The target is a Nudix hydrolase domain-containing protein from Cystobacterineae.

Target sequence: MKRWVDALARTGYRGAYTLARLYWLVRHPRTEGVFVGVWHAGRVLLLQNSYKHQLSMPGGGMDGGESPEQAGARELHEEVGLRVEASTLRPVFETVGTSENKDDHVRFLELDVDHEPTLTIDDREVTWAAFIDLDTALRLPVSPLVRAYLEHARSRR

Starting nanobody, numbered sequentially along the chain: EVQLVESGGGLVQPGGSLRLSCTTSTSLSRANLNGWYRQAPGKQRELVASIMSNGKTDYADSMKGRFTISRDNARNTVFLEMNNLTTEDTAVYYCNALIRISPNAHDLYWGQGTQVTVSS

In silico complex, binder last:
Amino acid sequence: MKRWVDALARTGYRGAYTLARLYWLVRHPRTEGVFVGVWHAGRVLLLQNSYKHQLSMPGGGMDGGESPEQAGARELHEEVGLRVEASTLRPVFETVGTSENKDDHVRFLELDVDHEPTLTIDDREVTWAAFIDLDTALRLPVSPLVRAYLEHARSRR
Amino acid sequence: EVQLVESGGGLVQPGGSLRLSCTTSTSLSRANLNGWYRQAPGKQRELVASIMSNGKTDYADSMKGRFTISRDNARNTVFLEMNNLTTEDTAVYYCNALIRISPNAHDLYWGQGTQVTVSS
Repeated sequence: MKRWVDALARTGYRGAYTLARLYWLVRHPRTEGVFVGVWHAGRVLLLQNSYKHQLSMPGGGMDGGESPEQAGARELHEEVGLRVEASTLRPVFETVGTSENKDDHVRFLELDVDHEPTLTIDDREVTWAAFIDLDTALRLPVSPLVRAYLEHARSRR
Repeated sequence: EVQLVESGGGLVQPGGSLRLSCTTSTSLSRANLNGWYRQAPGKQRELVASIMSNGKTDYADSMKGRFTISRDNARNTVFLEMNNLTTEDTAVYYCNALIRISPNAHDLYWGQGTQVTVSS
């Protein structure tokens, strides 16, 4: 699912992407998603997806039967090569929004790391990833969902 | 030290056009993200347009269709083409660049700004 949607978004067009969204509406009338805020020394891990026009964080949809923490751990490994136990991911924020699909329920998990990890980027999905200090991150073109999370994090961190 | 220098600002009548340039002192191959921002008197600095190293662009809603961001790696320059300008576009325009300083770390650098004034 994620690979062909990413490829369609990379080749750029609304028609095919719209059909993919309609398919999701039929099979999954409500989408469940997770993002993970990975923090080191006051910096958060941001990334550029190959198909998006705004910066994001590691994350994606939940597979059937996954907890949010399991999905978060899987996405961390798939997108940036981080191997973490699902139990180390802490839920801290969630939101319900309307996107190009119907209602999206998105959970934000957090992970604080003691050492800057070595990242392994899947060039097909992620163009680059980097740790960016919070104040700088808020000045960058991040997606609306990520912006909401970063504002929430600013009030706590 | 990385430096960014804006040019191309000035006075223009409503409906007019300007092209802003932002020249960097280092290779744009090190820039993962370039942006144009603006700040009108008494307002917060706001995003106008951004361009990723892979060419993906993002625009604030009010600029879509009127403004175009592009970059020329050979000249280490990022452009903002502004068309159909109105008095609401009057502001100081700033460029920035997110430059890689180590494998996992980036810093954001800003230019000094160039004034754009749209008036009759």

All structures and outcomes here are a structural model's predictions, unverified by measurement.

## Candidate 1

Problem: Categorise L98K by its predicted effect: affinity-enhancing, affinity-reducing or affinity-neutral.

Solution: Strongly affinity-reducing, by prediction. In the binder's CDR3, Leu98 rests against the target's Trp128 and Ile132. With lysine, the model cannot place the binder reliably, probably because this hydrophobic patch accommodates a charge poorly. The starting design remains the running best.

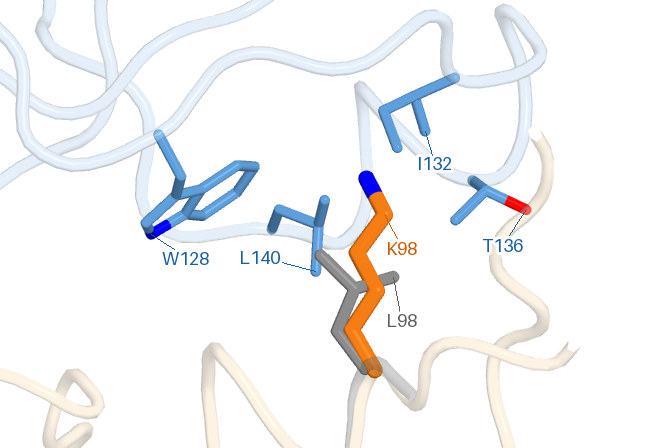
L98K laid onto the earlier pose, with the old side chain gray, the new one orange, and target Trp128, Ile132, Thr136 and Leu140 blue. Throughout, dashed lines are the polar contacts of just the one model drawn; a bond that most other predictions lack is treated as absent in the text.

## Candidate 2

Problem: Hypothetically, would S50Y make binding worse or better?

Solution: Neither, as modelled. Ser50 in CDR2 only grazes target Pro141. Tyrosine packs against it and hydrogen-bonds to the backbone of target His53. However, binder Leu33 loses target Leu140, binder Lys56 loses target Tyr51, and binder Asp107 nears the like-charged target Asp133. Gains and losses seem to cancel, and the edit is dropped.

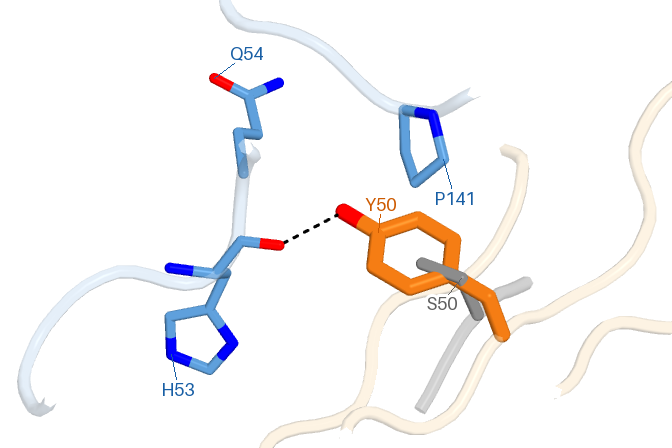
S50Y beside target His53, Gln54 and Pro141.

## Candidate 3

Problem: Good or bad for predicted binding: L33G?

Solution: Bad. Leu33 in CDR1 covers the target's Leu140 and Pro141, whereas glycine, lacking a side chain, makes no lasting contact. New contacts between binder His106 and target Trp128 apparently cannot replace that hydrophobic cover. Leu33 stays.

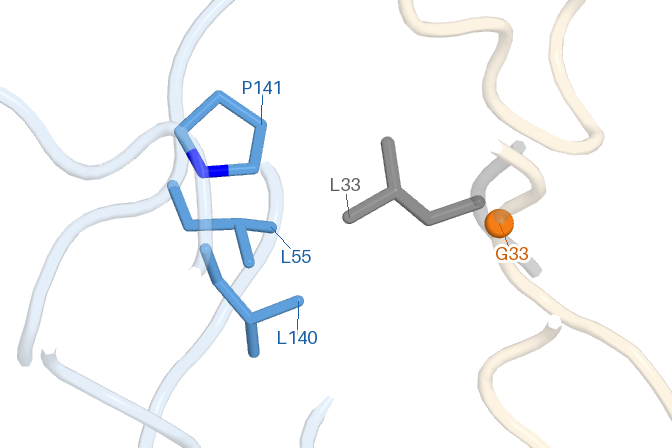
L33G beside target Leu55, Leu140 and Pro141.

## Candidate 4

Problem: Is S53W/N54H/D58S expected to enhance affinity, reduce it or leave it unchanged?

Solution: The prediction is a large reduction. In the original CDR2, Ser53 brushes target Gln48 and Trp128, Asn54 hydrogen-bonds to target Gln48, and Asp58 to target Gln54. The candidate has no dependable pose and is discarded. Added bulk or disrupted hydrogen bonds could be responsible, but no edit is isolated.

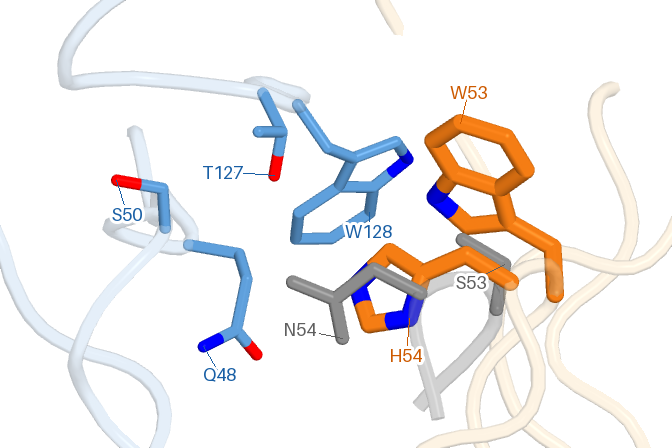
N54H and S53W near target Gln48, Ser50, Thr127 and Trp128.

## Candidate 5

Problem: Would N104T make the modelled binding worse or better?

Solution: Better. Like asparagine, threonine at this CDR3 position contacts target Glu116 and Leu119 and pairs backbones with target Phe131. It gives up a hydrogen bond to target Pro117's backbone, but bonds to Glu116 through its own backbone too and packs against Phe131. Binder Ala105 also reaches target Arg43. A partly polar, partly nonpolar side chain plausibly suits this mixed surface. This becomes the running best.

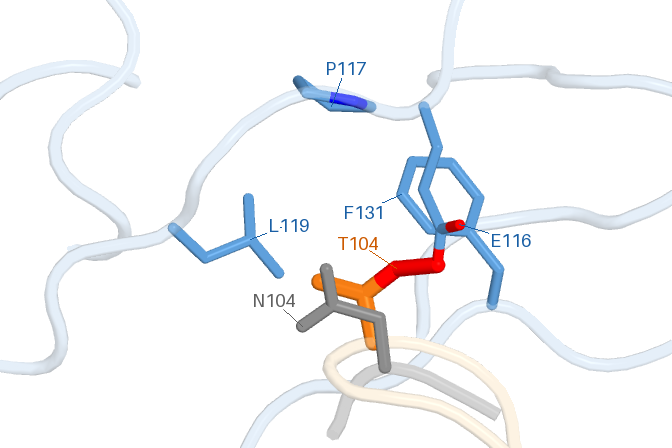
N104T among target Glu116, Pro117, Leu119 and Phe131.

## Candidate 6

Problem: Is S102F likely to be good or bad for binding?

Solution: Very bad, the model predicts. Ser102 in CDR3 hydrogen-bonds to target Glu116, while phenylalanine finds no steady partner. Despite new packing elsewhere, binder Thr104 loses its backbone bond to Glu116 and its contact with target Leu119, and binder Leu98 loses target Leu140. The bulky ring may unsettle the loop, and Ser102 stays.

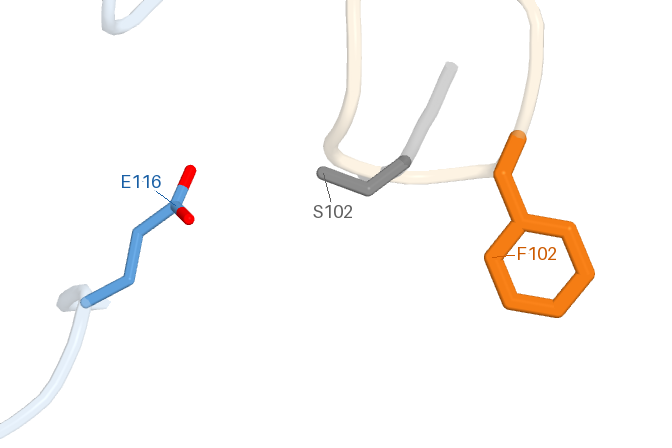
S102F near target Glu116.

## Candidate 7

Problem: Categorise M52F: is its computed effect affinity-enhancing, affinity-reducing or affinity-neutral?

Solution: Affinity-enhancing. Met52 in CDR2 lies against target Gln48, Gln54 and Leu55. Phenylalanine keeps these and adds target His53 and Trp128, while binder Leu33 gains Leu55. The broad ring probably fills the space between the target's loop and strand more fully. The running best now carries M52F/N104T.

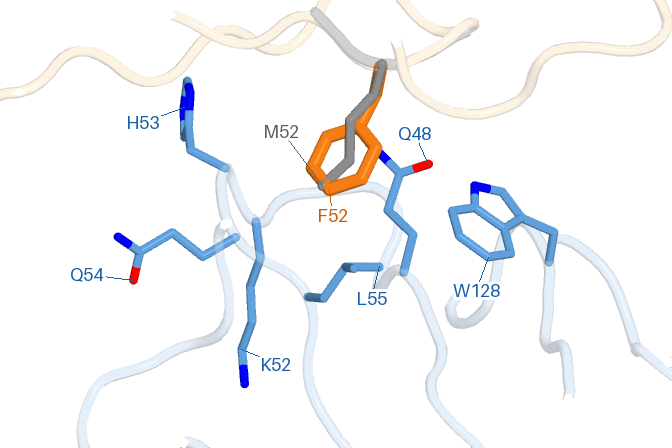
M52F among target Gln48, Lys52, His53, Gln54, Leu55 and Trp128.

## Candidate 8

Problem: Hypothetically, would N32Y/D58N/A105T weaken or strengthen binding?

Solution: It is predicted to weaken it. In CDR1, Tyr32 keeps asparagine's contact with target Trp128 and adds a hydrogen bond to target Gln48. Binder Asn58 trades target Gln54 for His53 and Pro141, and binder Thr105 adds a bond to target Glu116. Meanwhile, binder Phe52 loses target Gln54 and Trp128, and binder Leu33 loses target Leu55. That lost packing may outweigh the new bonds. None of these edits is kept.

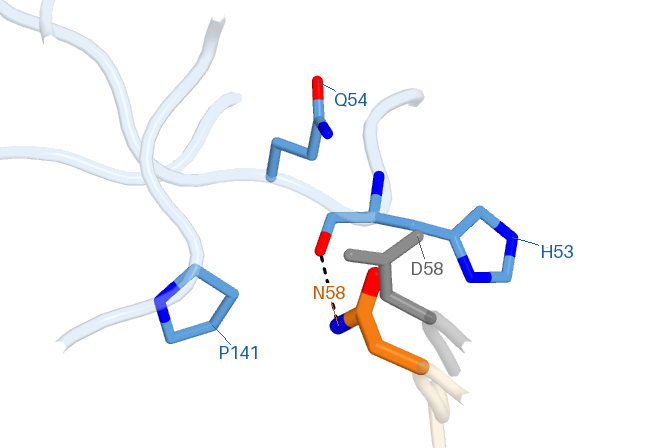
D58N beside target His53, Gln54 and Pro141.

## Candidate 9

Problem: Good or bad for modelled binding: F52L/D58N/T104A?

Solution: Very bad. The binder's smaller Leu52 misses target Gln54 and Trp128, though its Asn58 still hydrogen-bonds to Gln54. Binder Ala104 keeps threonine's packing and backbone bonds but has no hydroxyl to offer target Glu116. Either loss could matter, and their shares cannot be separated. The running best is unchanged.

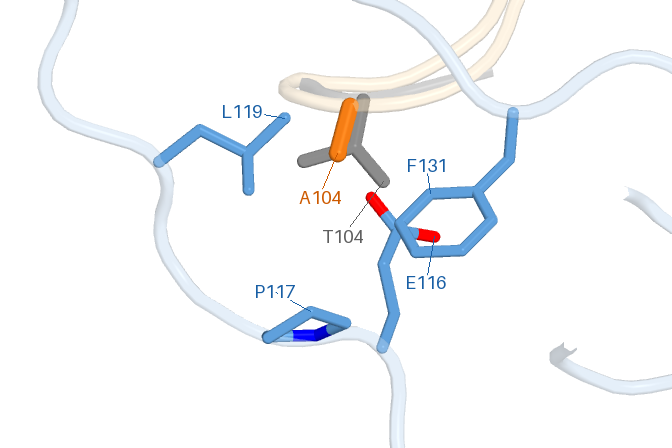
T104A among target Glu116, Pro117, Leu119 and Phe131.

## Candidate 10

Problem: Does N32Y alone raise, lower or preserve predicted affinity?

Solution: It lowers it sharply. Where binder Asn32 touches target Trp128, tyrosine also reaches target Leu55 and hydrogen-bonds to target Gln48. As in candidate 8, binder Phe52 loses Gln54 and Trp128 on the target, and binder Leu33 loses Leu55. In this orientation, the tyrosine seems to crowd its neighbours. The candidate is set aside.

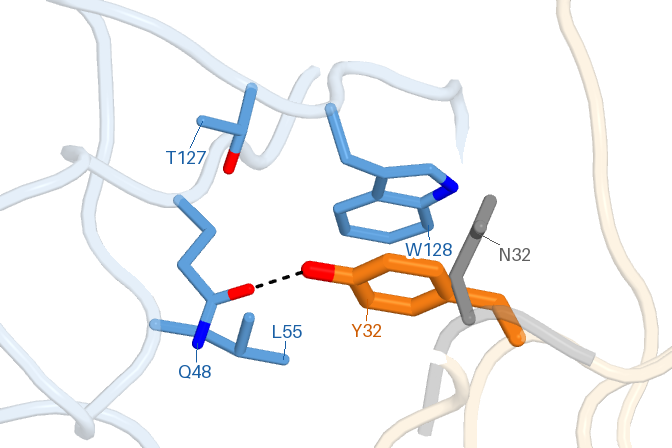
N32Y beside target Gln48, Leu55, Thr127 and Trp128.

## Candidate 11

Problem: Would N32Y/T104W/H106A be expected to bind worse or better?

Solution: Better. Binder Trp104 gives up target Leu119 but adds target His40 and Pro117, retaining a hydrogen bond to Glu116 and backbone pairing with Phe131. Binder Ala106 keeps histidine's backbone bonds to target Arg43 and Phe131 but vacates target Trp128 and Ala130.

Binder Tyr32 now lies on those two residues, and binder Phe52 keeps its contacts. Removing histidine may make room for tyrosine, though no edit can be credited alone. Despite binder Leu33 losing target Leu55 and binder Ser102 losing target Glu116, all three edits join the running best.

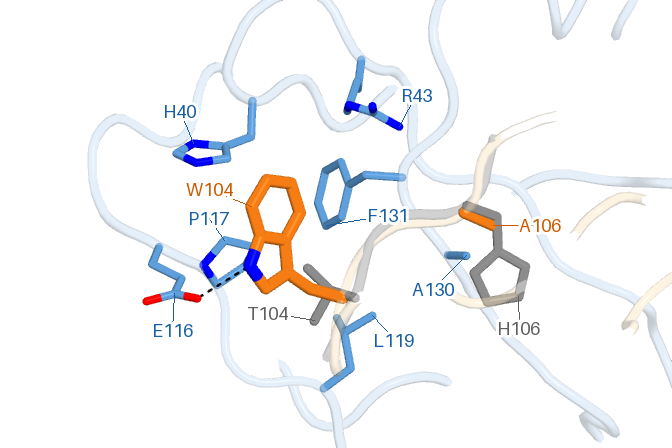
T104W and H106A with target His40, Arg43, Glu116, Pro117, Leu119, Ala130 and Phe131.

## Candidate 12

Problem: In the model, is L98F good or bad for binding?

Solution: Very bad. Binder Leu98 now touches target Trp128, Ile132 and Leu140, and phenylalanine adds Thr136. Yet binder Tyr32 loses target Ala130, binder Lys56 loses target Tyr51, and binder Thr57 loses its backbone bond to target His53. The larger ring may push other parts of the interface apart. Leu98 stays.

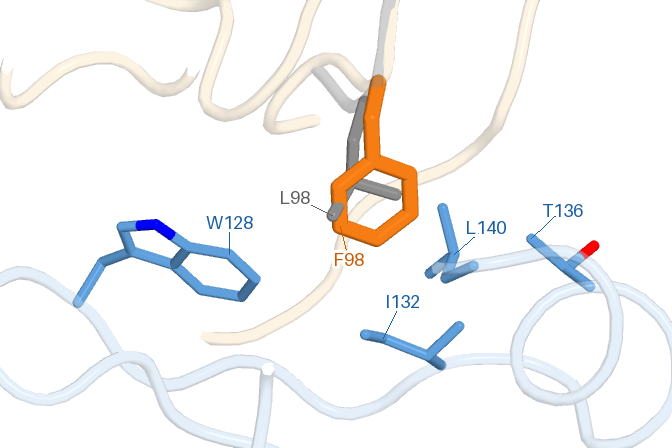
L98F among target Trp128, Ile132, Thr136 and Leu140.

## Candidate 13

Problem: Categorise the predicted effect of L98K on the present running best: enhancing, reducing or neutral.

Solution: Strongly affinity-reducing. Leucine's packing against target Trp128, Ile132 and Leu140 gives way to an uncertain pose, as in candidate 1. Burying a charge here probably remains costly, and the edit is dropped.

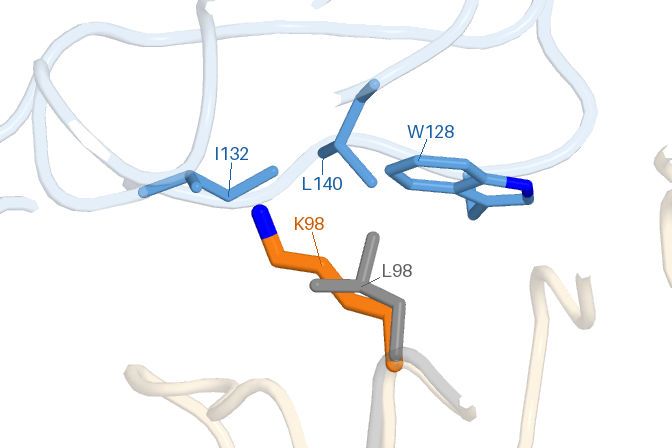
L98K laid onto the earlier pose, near target Trp128, Ile132 and Leu140.

## Candidate 14

Problem: Hypothetically, would L98I make this nanobody a worse or better binder?

Solution: Much worse, by prediction. Isoleucine keeps target Leu140 but misses Trp128 and Ile132. Binder Trp104 gains target Leu119 but loses His40 and its bond to Glu116, although its neighbours form new ones. Isoleucine matches leucine in size but branches nearer the backbone, so shape appears to matter. Leu98 is retained.

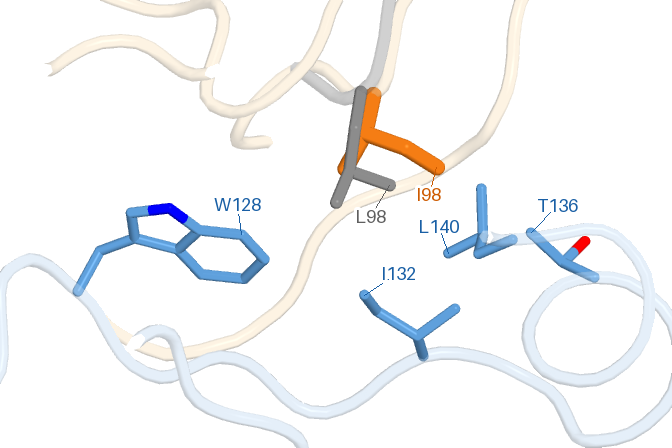
L98I near target Trp128, Ile132, Thr136 and Leu140.

## Candidate 15

Problem: Good or bad for computed binding: L33K/F52Y/I101E?

Solution: Very bad. Beforehand, binder Leu33 touches target Pro141, Phe52 nestles between the target's loop and Trp128, and Ile101 in CDR3 skims target Arg43. The pose shifts, and none of the replacements holds a contact. Binder Tyr37 and Asn54 also lose their bonds to target Arg139 and Gln48, respectively. Polar groups at packing positions are a plausible cause, but the edits are not isolated. The running best stands.

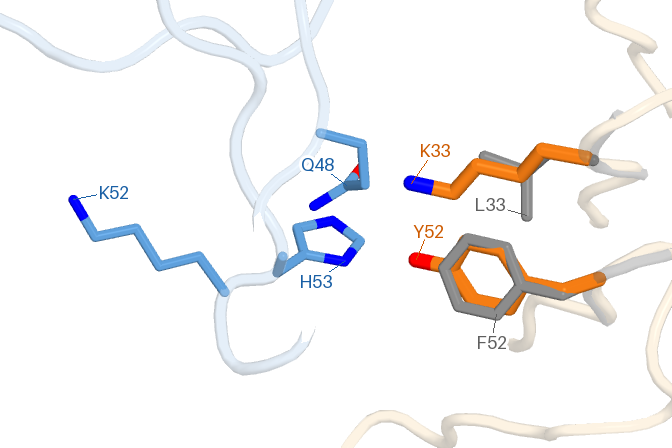
F52Y and L33K, with the old binder laid onto the new pose, near target Gln48, Lys52 and His53.

## What the predictions favor

The overall best is candidate 11, carrying N32Y/M52F/N104W/H106A relative to the start. It is predicted to bind far better than the starting design, with a confidently modelled interface.

Its sequence: EVQLVESGGGLVQPGGSLRLSCTTSTSLSRAYLNGWYRQAPGKQRELVASIFSNGKTDYADSMKGRFTISRDNARNTVFLEMNNLTTEDTAVYYCNALIRISPWAADLYWGQGTQVTVSS

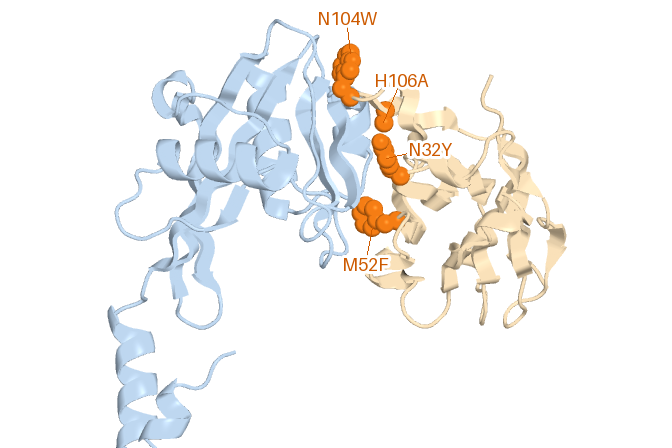
The whole final complex, with the target pale blue, the binder pale orange and side chains that differ from the start as orange spheres.

The predictions favor leucine at binder position 98, against target Trp128, Ile132 and Leu140, and leucine at 33, over target Pro141. Phenylalanine at binder 52 spans the target's His53 to Leu55 loop and Trp128. At binder 104, they favor a side chain that both packs against target Phe131 and hydrogen-bonds to Glu116, as threonine and tryptophan do. Binder Tyr32 is favored only in the company of Trp104 and Ala106.

Around this core, the binder's Asn54, Thr57, Asp58 and framework Tyr37 hydrogen-bond to target Gln48, His53, Gln54 and Arg139, respectively. Its CDR3 pairs backbones with target Phe131, and its Asp107 forms a salt bridge with target Arg43.

The predictions argue against charge, extra bulk or altered branching at binder 98, glycine at 33, a bulky ring at 102, and new contacts that come at the expense of Phe52's packing.